# Designing a minibinder against a CoA-binding protein

The target is a CoA-binding protein from Bacteroidota.

Target sequence: MRTPSGETIVVLGASSKPFRYSYAAVKELAGNGYHVVAIGSTSGMIGDVEIFGSMSPDTKAHTATVYLSPGHQDMYERWLTGGNVKRIIFNPGTENIPLRKKLEEAGVEVIWGCTLVMLSTGGF

Starting binder: VSRFTPSDRRELRRQRRKRHRAARLLRRRGFRVTVHDRTGRLTIASPSGVSETVPFIGGGAGSDPAAAPIARALVVHAVARILAREAAR

A model of the two together, with the target as the first chain:
Amino acid sequence: MRTPSGETIVVLGASSKPFRYSYAAVKELAGNGYHVVAIGSTSGMIGDVEIFGSMSPDTKAHTATVYLSPGHQDMYERWLTGGNVKRIIFNPGTENIPLRKKLEEAGVEVIWGCTLVMLSTGGF
Amino acid sequence: VSRFTPSDRRELRRQRRKRHRAARLLRRRGFRVTVHDRTGRLTIASPSGVSETVPFIGGGAGSDPAAAPIARALVVHAVARILAREAAR
């Protein structure tokens, strides 16, 4: 079953630069009817979606999608393993084997996948 | 509004070069390819006209190391879809 419309999707590594895949992902997720929470190091807007510099500890999501190299993922580990998300997608080039182990131990579904491919094929 | 720095413009030129290189490689494989530089997309079509359009936002090494693997995944998947649709005809 596809992720129901209206679910909250967190984008880790969001950018307001239109020449970044994370920008494209935020646009596509919002265009597919998801509530997007964009987290990135530079503030700004992607259409109507605001980029926040940090994760609120109260944030809950269906899915998190990662657009960060492994070395930049450590700051999100606590939120990701804290029962706040059902599923995480590591886009190509972001795979993190030690973090995957911790996420699976915490009951989070982990996908090595491409969010943009999943959206285009109906598999998101 | 001057949103693009000289560094951003260098990255955009690099992305354009990589998109056109990808198009040339795909054309050598027998596909028809349209490059949409304004939107950063490729339309890939079989000789019979079965087509897929994907974003091709190729970053350089060092600026966005994840961009090249994503671009490759999108192209590989698009080609696979074209070939599957051709086989189903």
């Amino acid at each position: 079953m596809r992720t129901p419309s209206g679910e909250t999707i967190v984008v880790l590594g969001a950018s307001s630069k239109p020449f970044r895949y994370s920008y494209a992902a935020v646009k596509e997720l919002a265009g597919n009817g998801y509530h997007v929470v964009a987290i990135g190091s530079t503030s700004g807007m992607i259409g109507d979606v605001e980029i926040f510099g940090s994760m609120s500890p109260d944030t809950k999501a269906h899915t998190a999608t990662v657009y960060l190299s492994p070395g930049h993922q450590d700051m999100y580990e606590r939120w990701l393993t804290g029962g706040n998300v059902k599923r995480i997608i590591f886009n190509p080039g972001t795979e993190n084997i030690p973090l995957r182990k911790k996420l699976e131990e915490a009951g989070v579904e982990v996908i090595w996948g491409c969010t943009l491919v999943m959206l285009s094929t109906g598999g998101f | 509004v001057s949103r693009f720095t000289p560094s951003d413009r260098r990255e955009l030129r690099r992305q354009r070069r990589k998109r056109h290189r990808a198009a040339r490689l795909l054309r050598r494989r027998g596909f028809r390819v349209t490059v949409h530089d304004r939107t950063g997309r490729l339309t890939i079509a079989s000789p019979s006209g079965v087509s897929e359009t994907v974003p091709f936002i190729g970053g350089g090494a060092g600026s966005d190391p994840a961009a090249a693997p994503i671009a490759r995944a999108l192209v590989v998947h698009a080609v696979a879809r074209i070939l599957a649709r051709e086989a189903a005809r």

All structures and binding outcomes here are computational predictions, and none has been measured.

## 1. What does Leu12→Met do?

Leu12, in the binder's first helix, rests against target Phe19. Predicted affinity is essentially unchanged, and the starting sequence remains the working design. Methionine touches the same ring, which suggests that either hydrophobic side chain can serve here.

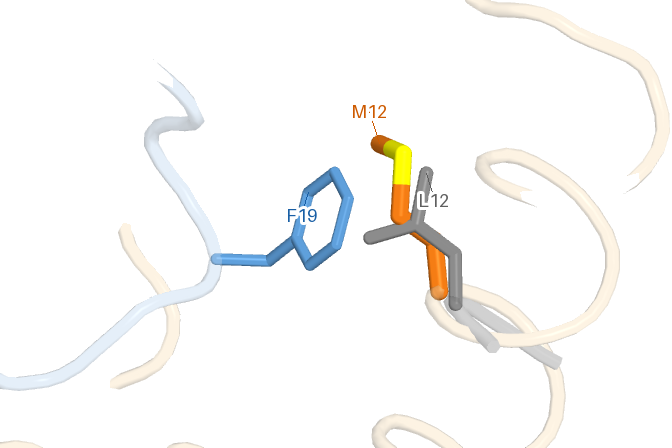
Leu12→Met beside target Phe19, with the old side chain in gray, the new one in orange and the target in blue. The close-ups each come from a single predicted structure, whose polar contacts are dashed; a bond that most other predictions lack is treated as absent in the text.

## 2. How does Ser63→Thr + Asp64→Glu fare?

In a binder loop, Ser63 grazes target Arg20 and Asp64 lies against it. Predicted affinity increases, and this becomes the working design.

Glu64 forms a salt bridge with target Arg20 and a hydrogen bond to the backbone of Tyr21. Thr63 meets target His72 and makes a backbone-to-backbone hydrogen bond with Ser69. Binder Glu11 also pairs with Arg20, while binder Pro65 settles against target Tyr67 and Leu68. Glutamate's extra reach may help seat the loop, though neither substitution is tested alone.

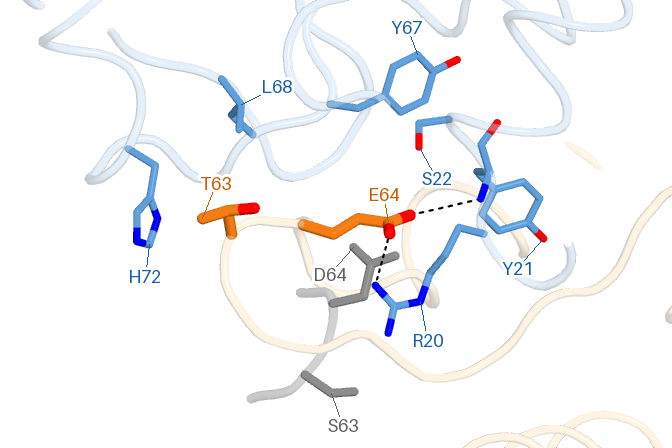
Ser63→Thr + Asp64→Glu near target Arg20, Tyr21 and His72, with the old binder laid onto the new pose.

## 3. What follows from Asp8→Asn?

Asp8, in the first helix, forms a salt bridge with target Lys17 and touches Phe19. The substitution is expected to reduce affinity, so Asp8 stays. Asn8 only brushes Phe19, and binder Phe4 leaves target Pro18 and Phe19. Asparagine is similar in size but neutral, so the charge probably helps hold this end of the binder down.

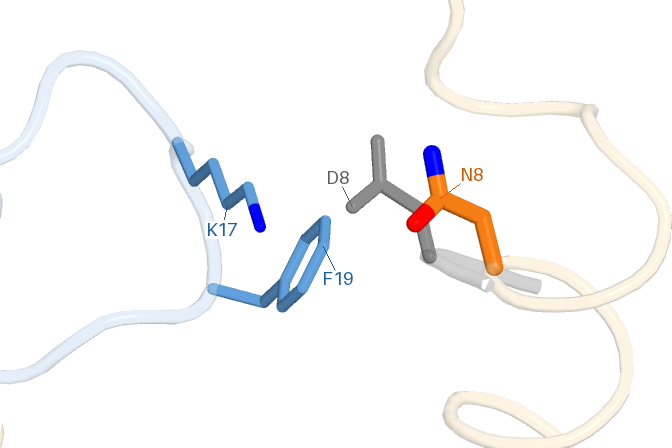
Asp8→Asn with target Lys17 and Phe19.

## 4. What is the effect of Phe56→Leu?

Binder loop residue Phe56 makes only glancing contact with target Tyr21. Predicted affinity holds steady, and the substitution is not kept. Leucine is just as peripheral, which may explain the tolerance. Elsewhere, binder Gly58 gains a backbone hydrogen bond with target Phe19, while binder Glu11 loses its salt bridge to Arg20.

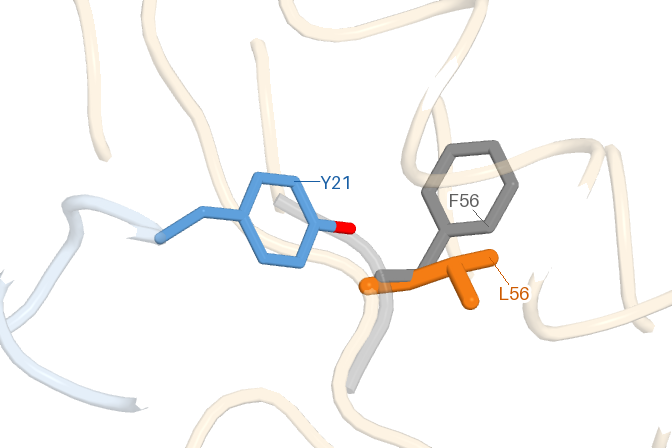
Phe56→Leu beside target Tyr21.

## 5. What happens with Phe4→Val + Leu74→Val?

Phe4, near the binder's N-terminus, covers target Pro18 and Phe19, while Leu74 in the second helix meets target Tyr21, Leu116 and Val117. Little change in affinity is expected, and the working design stands.

Val4 has no lasting contact and Val74 only skims the target, although binder Ala73 gains contact with target Cys114. The contacts do not clearly explain why so much packing can be spared.

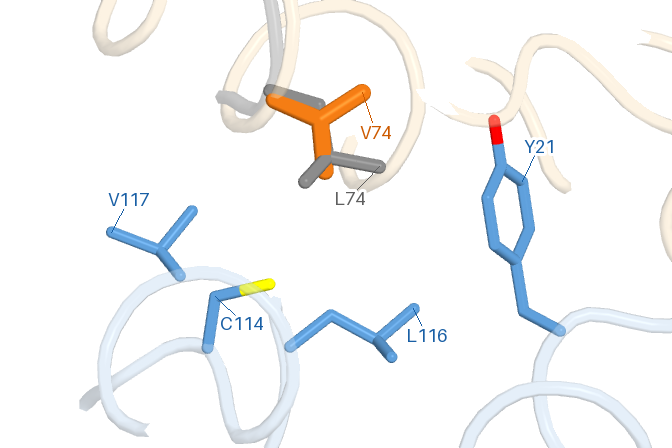
Leu74→Val among target Tyr21, Cys114, Leu116 and Val117.

## 6. What does Ile70→Ser do?

Ile70, in the second helix, nestles among target Tyr21, Tyr67 and Pro92. Predicted affinity decreases sharply, and Ile70 stays. No reliable bound arrangement emerges, so new contacts cannot be assigned. A small, polar serine probably cannot fill the hydrophobic space between these rings.

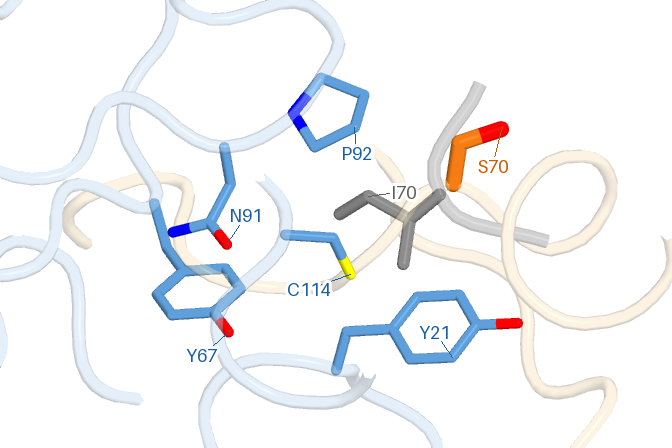
Ile70→Ser laid onto the earlier design's pose, near target Tyr21, Tyr67 and Pro92.

## 7. How does Glu11→Leu + Ile70→Leu compare?

Glu11, in the first helix, touches target Phe19 and pairs with Arg20, and Ile70 contacts target Tyr21, Tyr67 and Pro92. This design is expected to reduce affinity and is set aside.

Leu11 cannot form the salt bridge, and binder Phe4 and Gln15 lose packing against target Pro18 and Phe19, respectively. Leu70 keeps isoleucine's partners and adds target Cys114. The lost charge is a plausible cause, but different branching at position 70 could also matter.

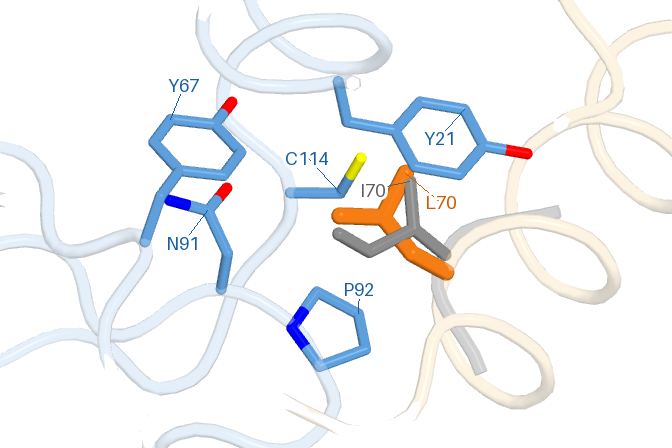
Ile70→Leu with target Tyr21, Tyr67, Pro92 and Cys114.

## 8. What comes of Glu11→Thr + Glu64→Asp?

Both binder glutamates form salt bridges with target Arg20; Glu11 also touches Phe19, and Glu64 bonds to the Tyr21 backbone. Predicted affinity decreases greatly, so both are retained.

Thr11 keeps only the Phe19 contact, and Asp64 scarcely reaches Arg20 or Tyr21. Binder Thr63 releases target Ser69 and His72, and binder Pro65 leaves target Tyr67. Losing both salt bridges and loosening the loop likely act together.

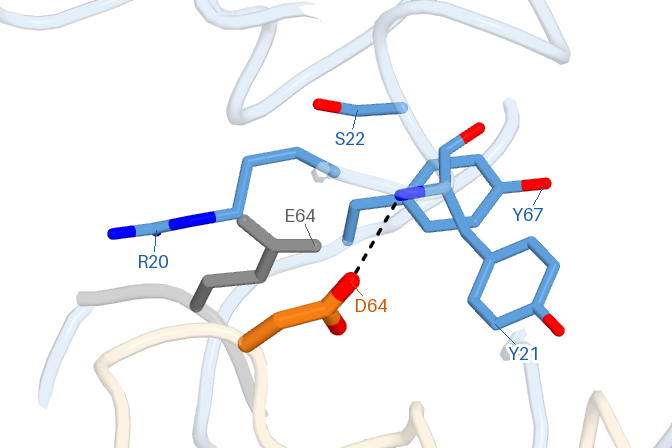
Glu64→Asp near target Arg20, Tyr21, Ser22 and Tyr67.

## 9. What about Leu12→Met + Pro69→Phe?

Leu12 touches target Phe19, and Pro69, early in the second helix, lies against target Pro92. A large reduction in affinity is expected, and neither substitution is kept.

Both new residues keep those partners, but binder Pro55 moves from target Tyr21 to Ala24, and binder Thr63 loses its bond to target Ser69. New contacts, including a salt bridge from binder Arg41 to target Glu28, do not compensate. Since Leu12→Met alone is neutral, the likely cause is bulky phenylalanine replacing compact, rigid proline.

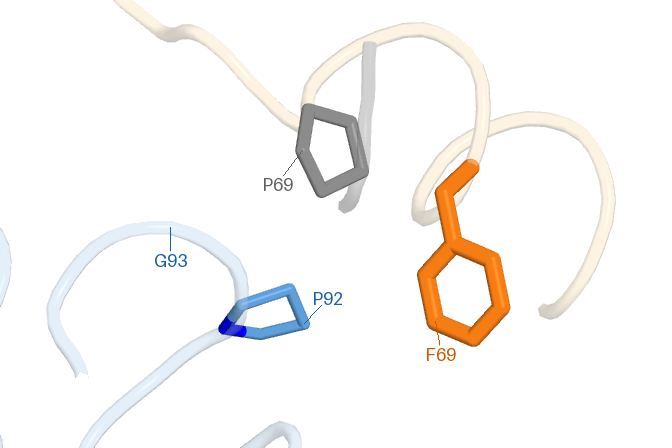
Pro69→Phe beside target Pro92 and Gly93.

## 10. What is the effect of Ile57→Trp?

Binder loop residue Ile57 lies across target Phe19, Arg20 and Tyr21, and its backbone hydrogen-bonds to Tyr21. Predicted affinity stays about level, leaving the working design as it is.

Tryptophan keeps these contacts and reaches target Ala24. However, binder Asp8, Glu11 and Gln15 each lose an interaction with Phe19, so gains and losses may cancel.

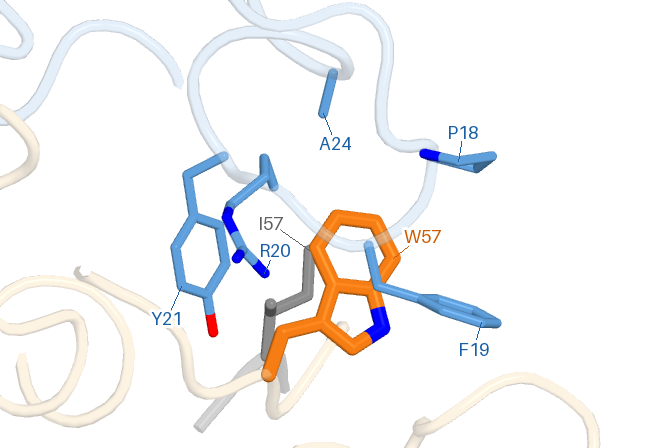
Ile57→Trp with target Phe19, Arg20, Tyr21 and Ala24.

## 11. How does Phe4→Leu + Pro69→Phe fare?

Phe4 rests on target Pro18 and Phe19, and Pro69 on target Pro92. Predicted affinity decreases steeply, and the pair is dropped.

Leu4 finds no stable partner. Phe69 still touches Pro92, but the binder shifts, separating its Pro55 from target Tyr21 and breaking the salt bridge from its Glu11 to Arg20. The resemblance to design 9 again points to Phe69, although it is never tested alone.

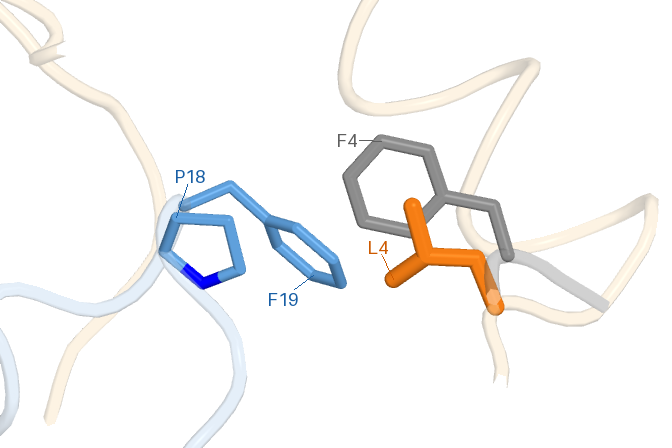
Phe4→Leu near target Pro18 and Phe19.

## 12. What happens with Phe4→Leu + Ile70→Asn?

Phe4 contacts target Pro18 and Phe19, while Ile70 sits between target Tyr21, Tyr67 and Pro92. The pair is expected to reduce affinity severely and is not adopted. The binder's placement is too uncertain to describe contacts. As with serine, a polar side chain at position 70 probably suits this patch poorly, though Leu4 may contribute.

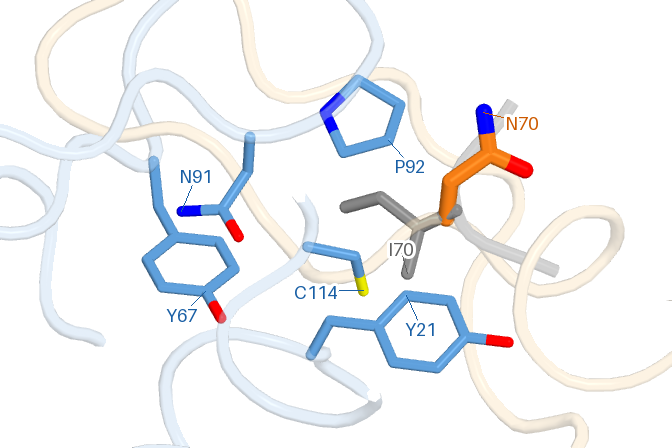
Ile70→Asn laid onto the earlier design's pose, near target Tyr21, Tyr67 and Pro92.

## 13. What does Ile70→Met + Ala71→Leu do?

These neighbors in the second helix both touch target Tyr21, and Ile70 also meets target Tyr67 and Pro92. Predicted affinity decreases, so the working design stands.

Both replacements keep those contacts, and Met70 adds target Asn91 and Cys114. Yet binder Pro55 loses its hydrogen bond to Tyr21, binder Ala67 leaves that residue, and binder Leu74 leaves target Val117. The added bulk may crowd the area around Tyr21.

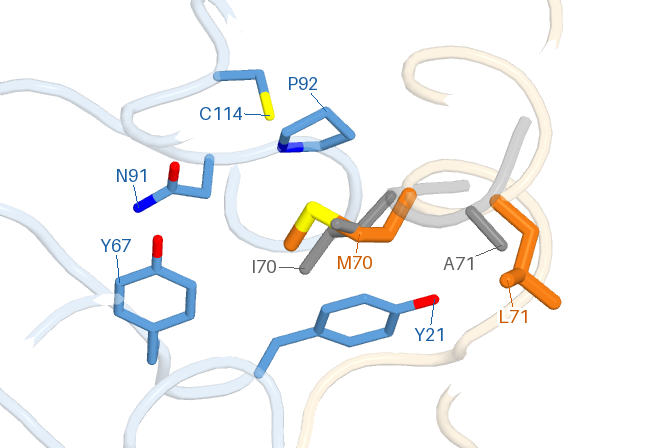
Ile70→Met + Ala71→Leu among target Tyr21, Tyr67, Asn91, Pro92 and Cys114.

## 14. What follows from Pro55→Val + Pro65→Leu?

Pro55, in the binder's third strand, touches target Tyr21 and bonds to it through the backbone. Loop residue Pro65 contacts target Tyr67, Leu68, Gly93 and Thr94. Reduced affinity is expected, and both prolines stay.

Val55 preserves its interactions, whereas Leu65 makes no consistent contact and binder Glu64 loses packing against target Arg20. Position 65 seems the likelier cause, perhaps because proline holds the loop in shape.

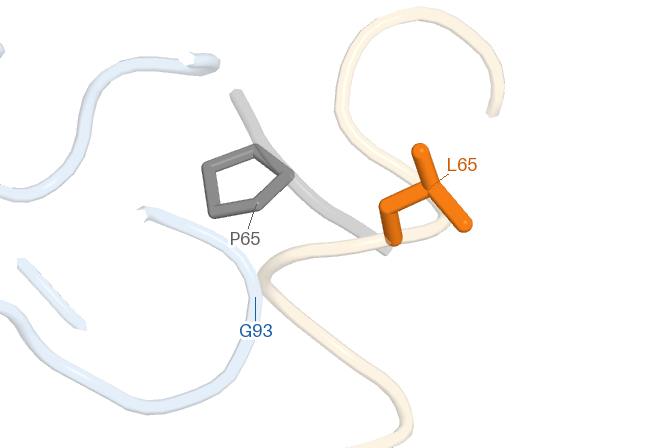
Pro65→Leu near target Gly93, with the old binder laid onto the new pose.

## 15. How does Ile57→Phe compare?

Ile57 spans target Phe19, Arg20 and Tyr21, with a backbone hydrogen bond to Tyr21. The substitution is expected to enhance affinity and joins the working design.

Phe57 has the same partners, and binder Pro65 loses touch with target Gly93, so the contacts alone do not explain the gain. A single flat ring may cover this surface better than isoleucine without disturbing the first helix as tryptophan appears to.

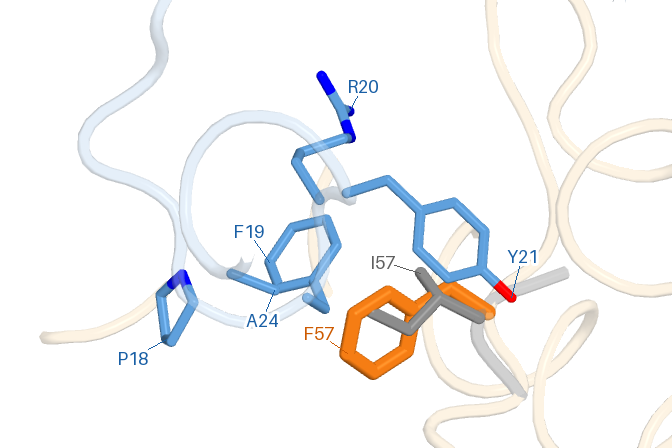
Ile57→Phe with target Phe19, Arg20 and Tyr21.

## 16. What comes of Phe57→Trp + Leu74→Met?

Phe57 covers target Phe19, Arg20 and Tyr21, and Leu74 meets target Tyr21, Leu116 and Val117. Predicted affinity decreases, and neither substitution is carried forward.

Trp57 again adds target Ala24, while binder Asp8, Glu11 and Leu12 lose their packing against Phe19. Met74 retains only Leu116. Tryptophan may be crowding the first helix away, and thinner packing at position 74 could add to the cost.

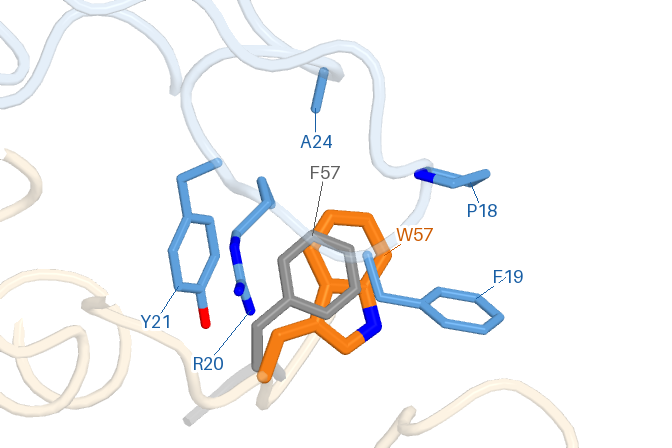
Phe57→Trp with target Phe19, Arg20, Tyr21 and Ala24.

## 17. What about Leu74→Phe + His77→Gln?

In the second helix, Leu74 contacts target Tyr21, Leu116 and Val117, and His77 touches Val117. The pair is expected to reduce affinity and is not kept.

Both new residues keep the same partners. Binder Glu64, however, trades its salt bridge with target Arg20 for contacts with Tyr21 and Ser22, and binder Thr63 lets go of target Ser69 and His72. The larger ring may alter how the binder sits, though the two substitutions cannot be separated.

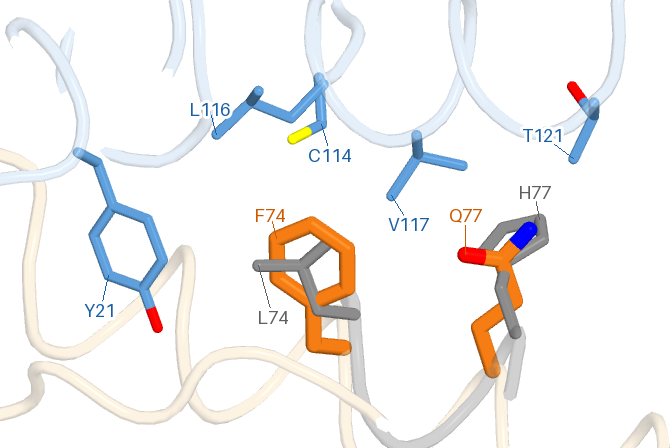
Leu74→Phe + His77→Gln near target Tyr21, Leu116 and Val117.

## What does this target want from a binder?

The best design carries Ile57→Phe + Ser63→Thr + Asp64→Glu. Its predicted affinity is far above that of the starting binder, and its interface is modelled with confidence.

Final binder: VSRFTPSDRRELRRQRRKRHRAARLLRRRGFRVTVHDRTGRLTIASPSGVSETVPFFGGGAGTEPAAAPIARALVVHAVARILAREAAR

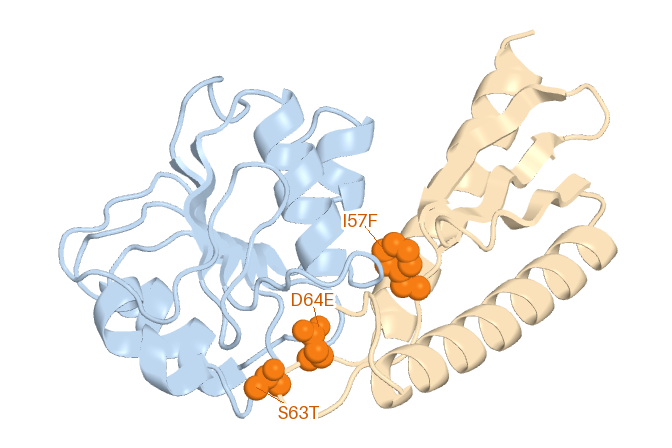
The final complex, with the target in pale blue, the binder in pale orange and the side chains that differ from the start as orange spheres.

The predictions favor a close hydrophobic fit around target Phe19 and Tyr21. Binder position 57 does best with phenylalanine, and position 70 with isoleucine tucked between target Tyr21, Tyr67 and Pro92. The backbones of binder residues 55 and 57 add hydrogen bonds to Tyr21.

They also favor acidic partners for the target's basic residues: binder Asp8 for Lys17, and a long glutamate at position 64 for Arg20. Designs that replace Glu11 fare worse too, although its salt bridge comes and goes. Binder Thr63 and Pro65 extend the loop's contacts to target Tyr67, Leu68, Ser69 and His72. Positions 4, 12, 56 and 74 tolerate some hydrophobic alternatives without a predicted gain.

The predictions argue most strongly against polar residues at position 70, phenylalanine in place of Pro69, and losing both salt bridges to Arg20. Designs with extra bulk along the second helix also fare worse, and a side chain that touches more of the target often comes with lost contacts elsewhere.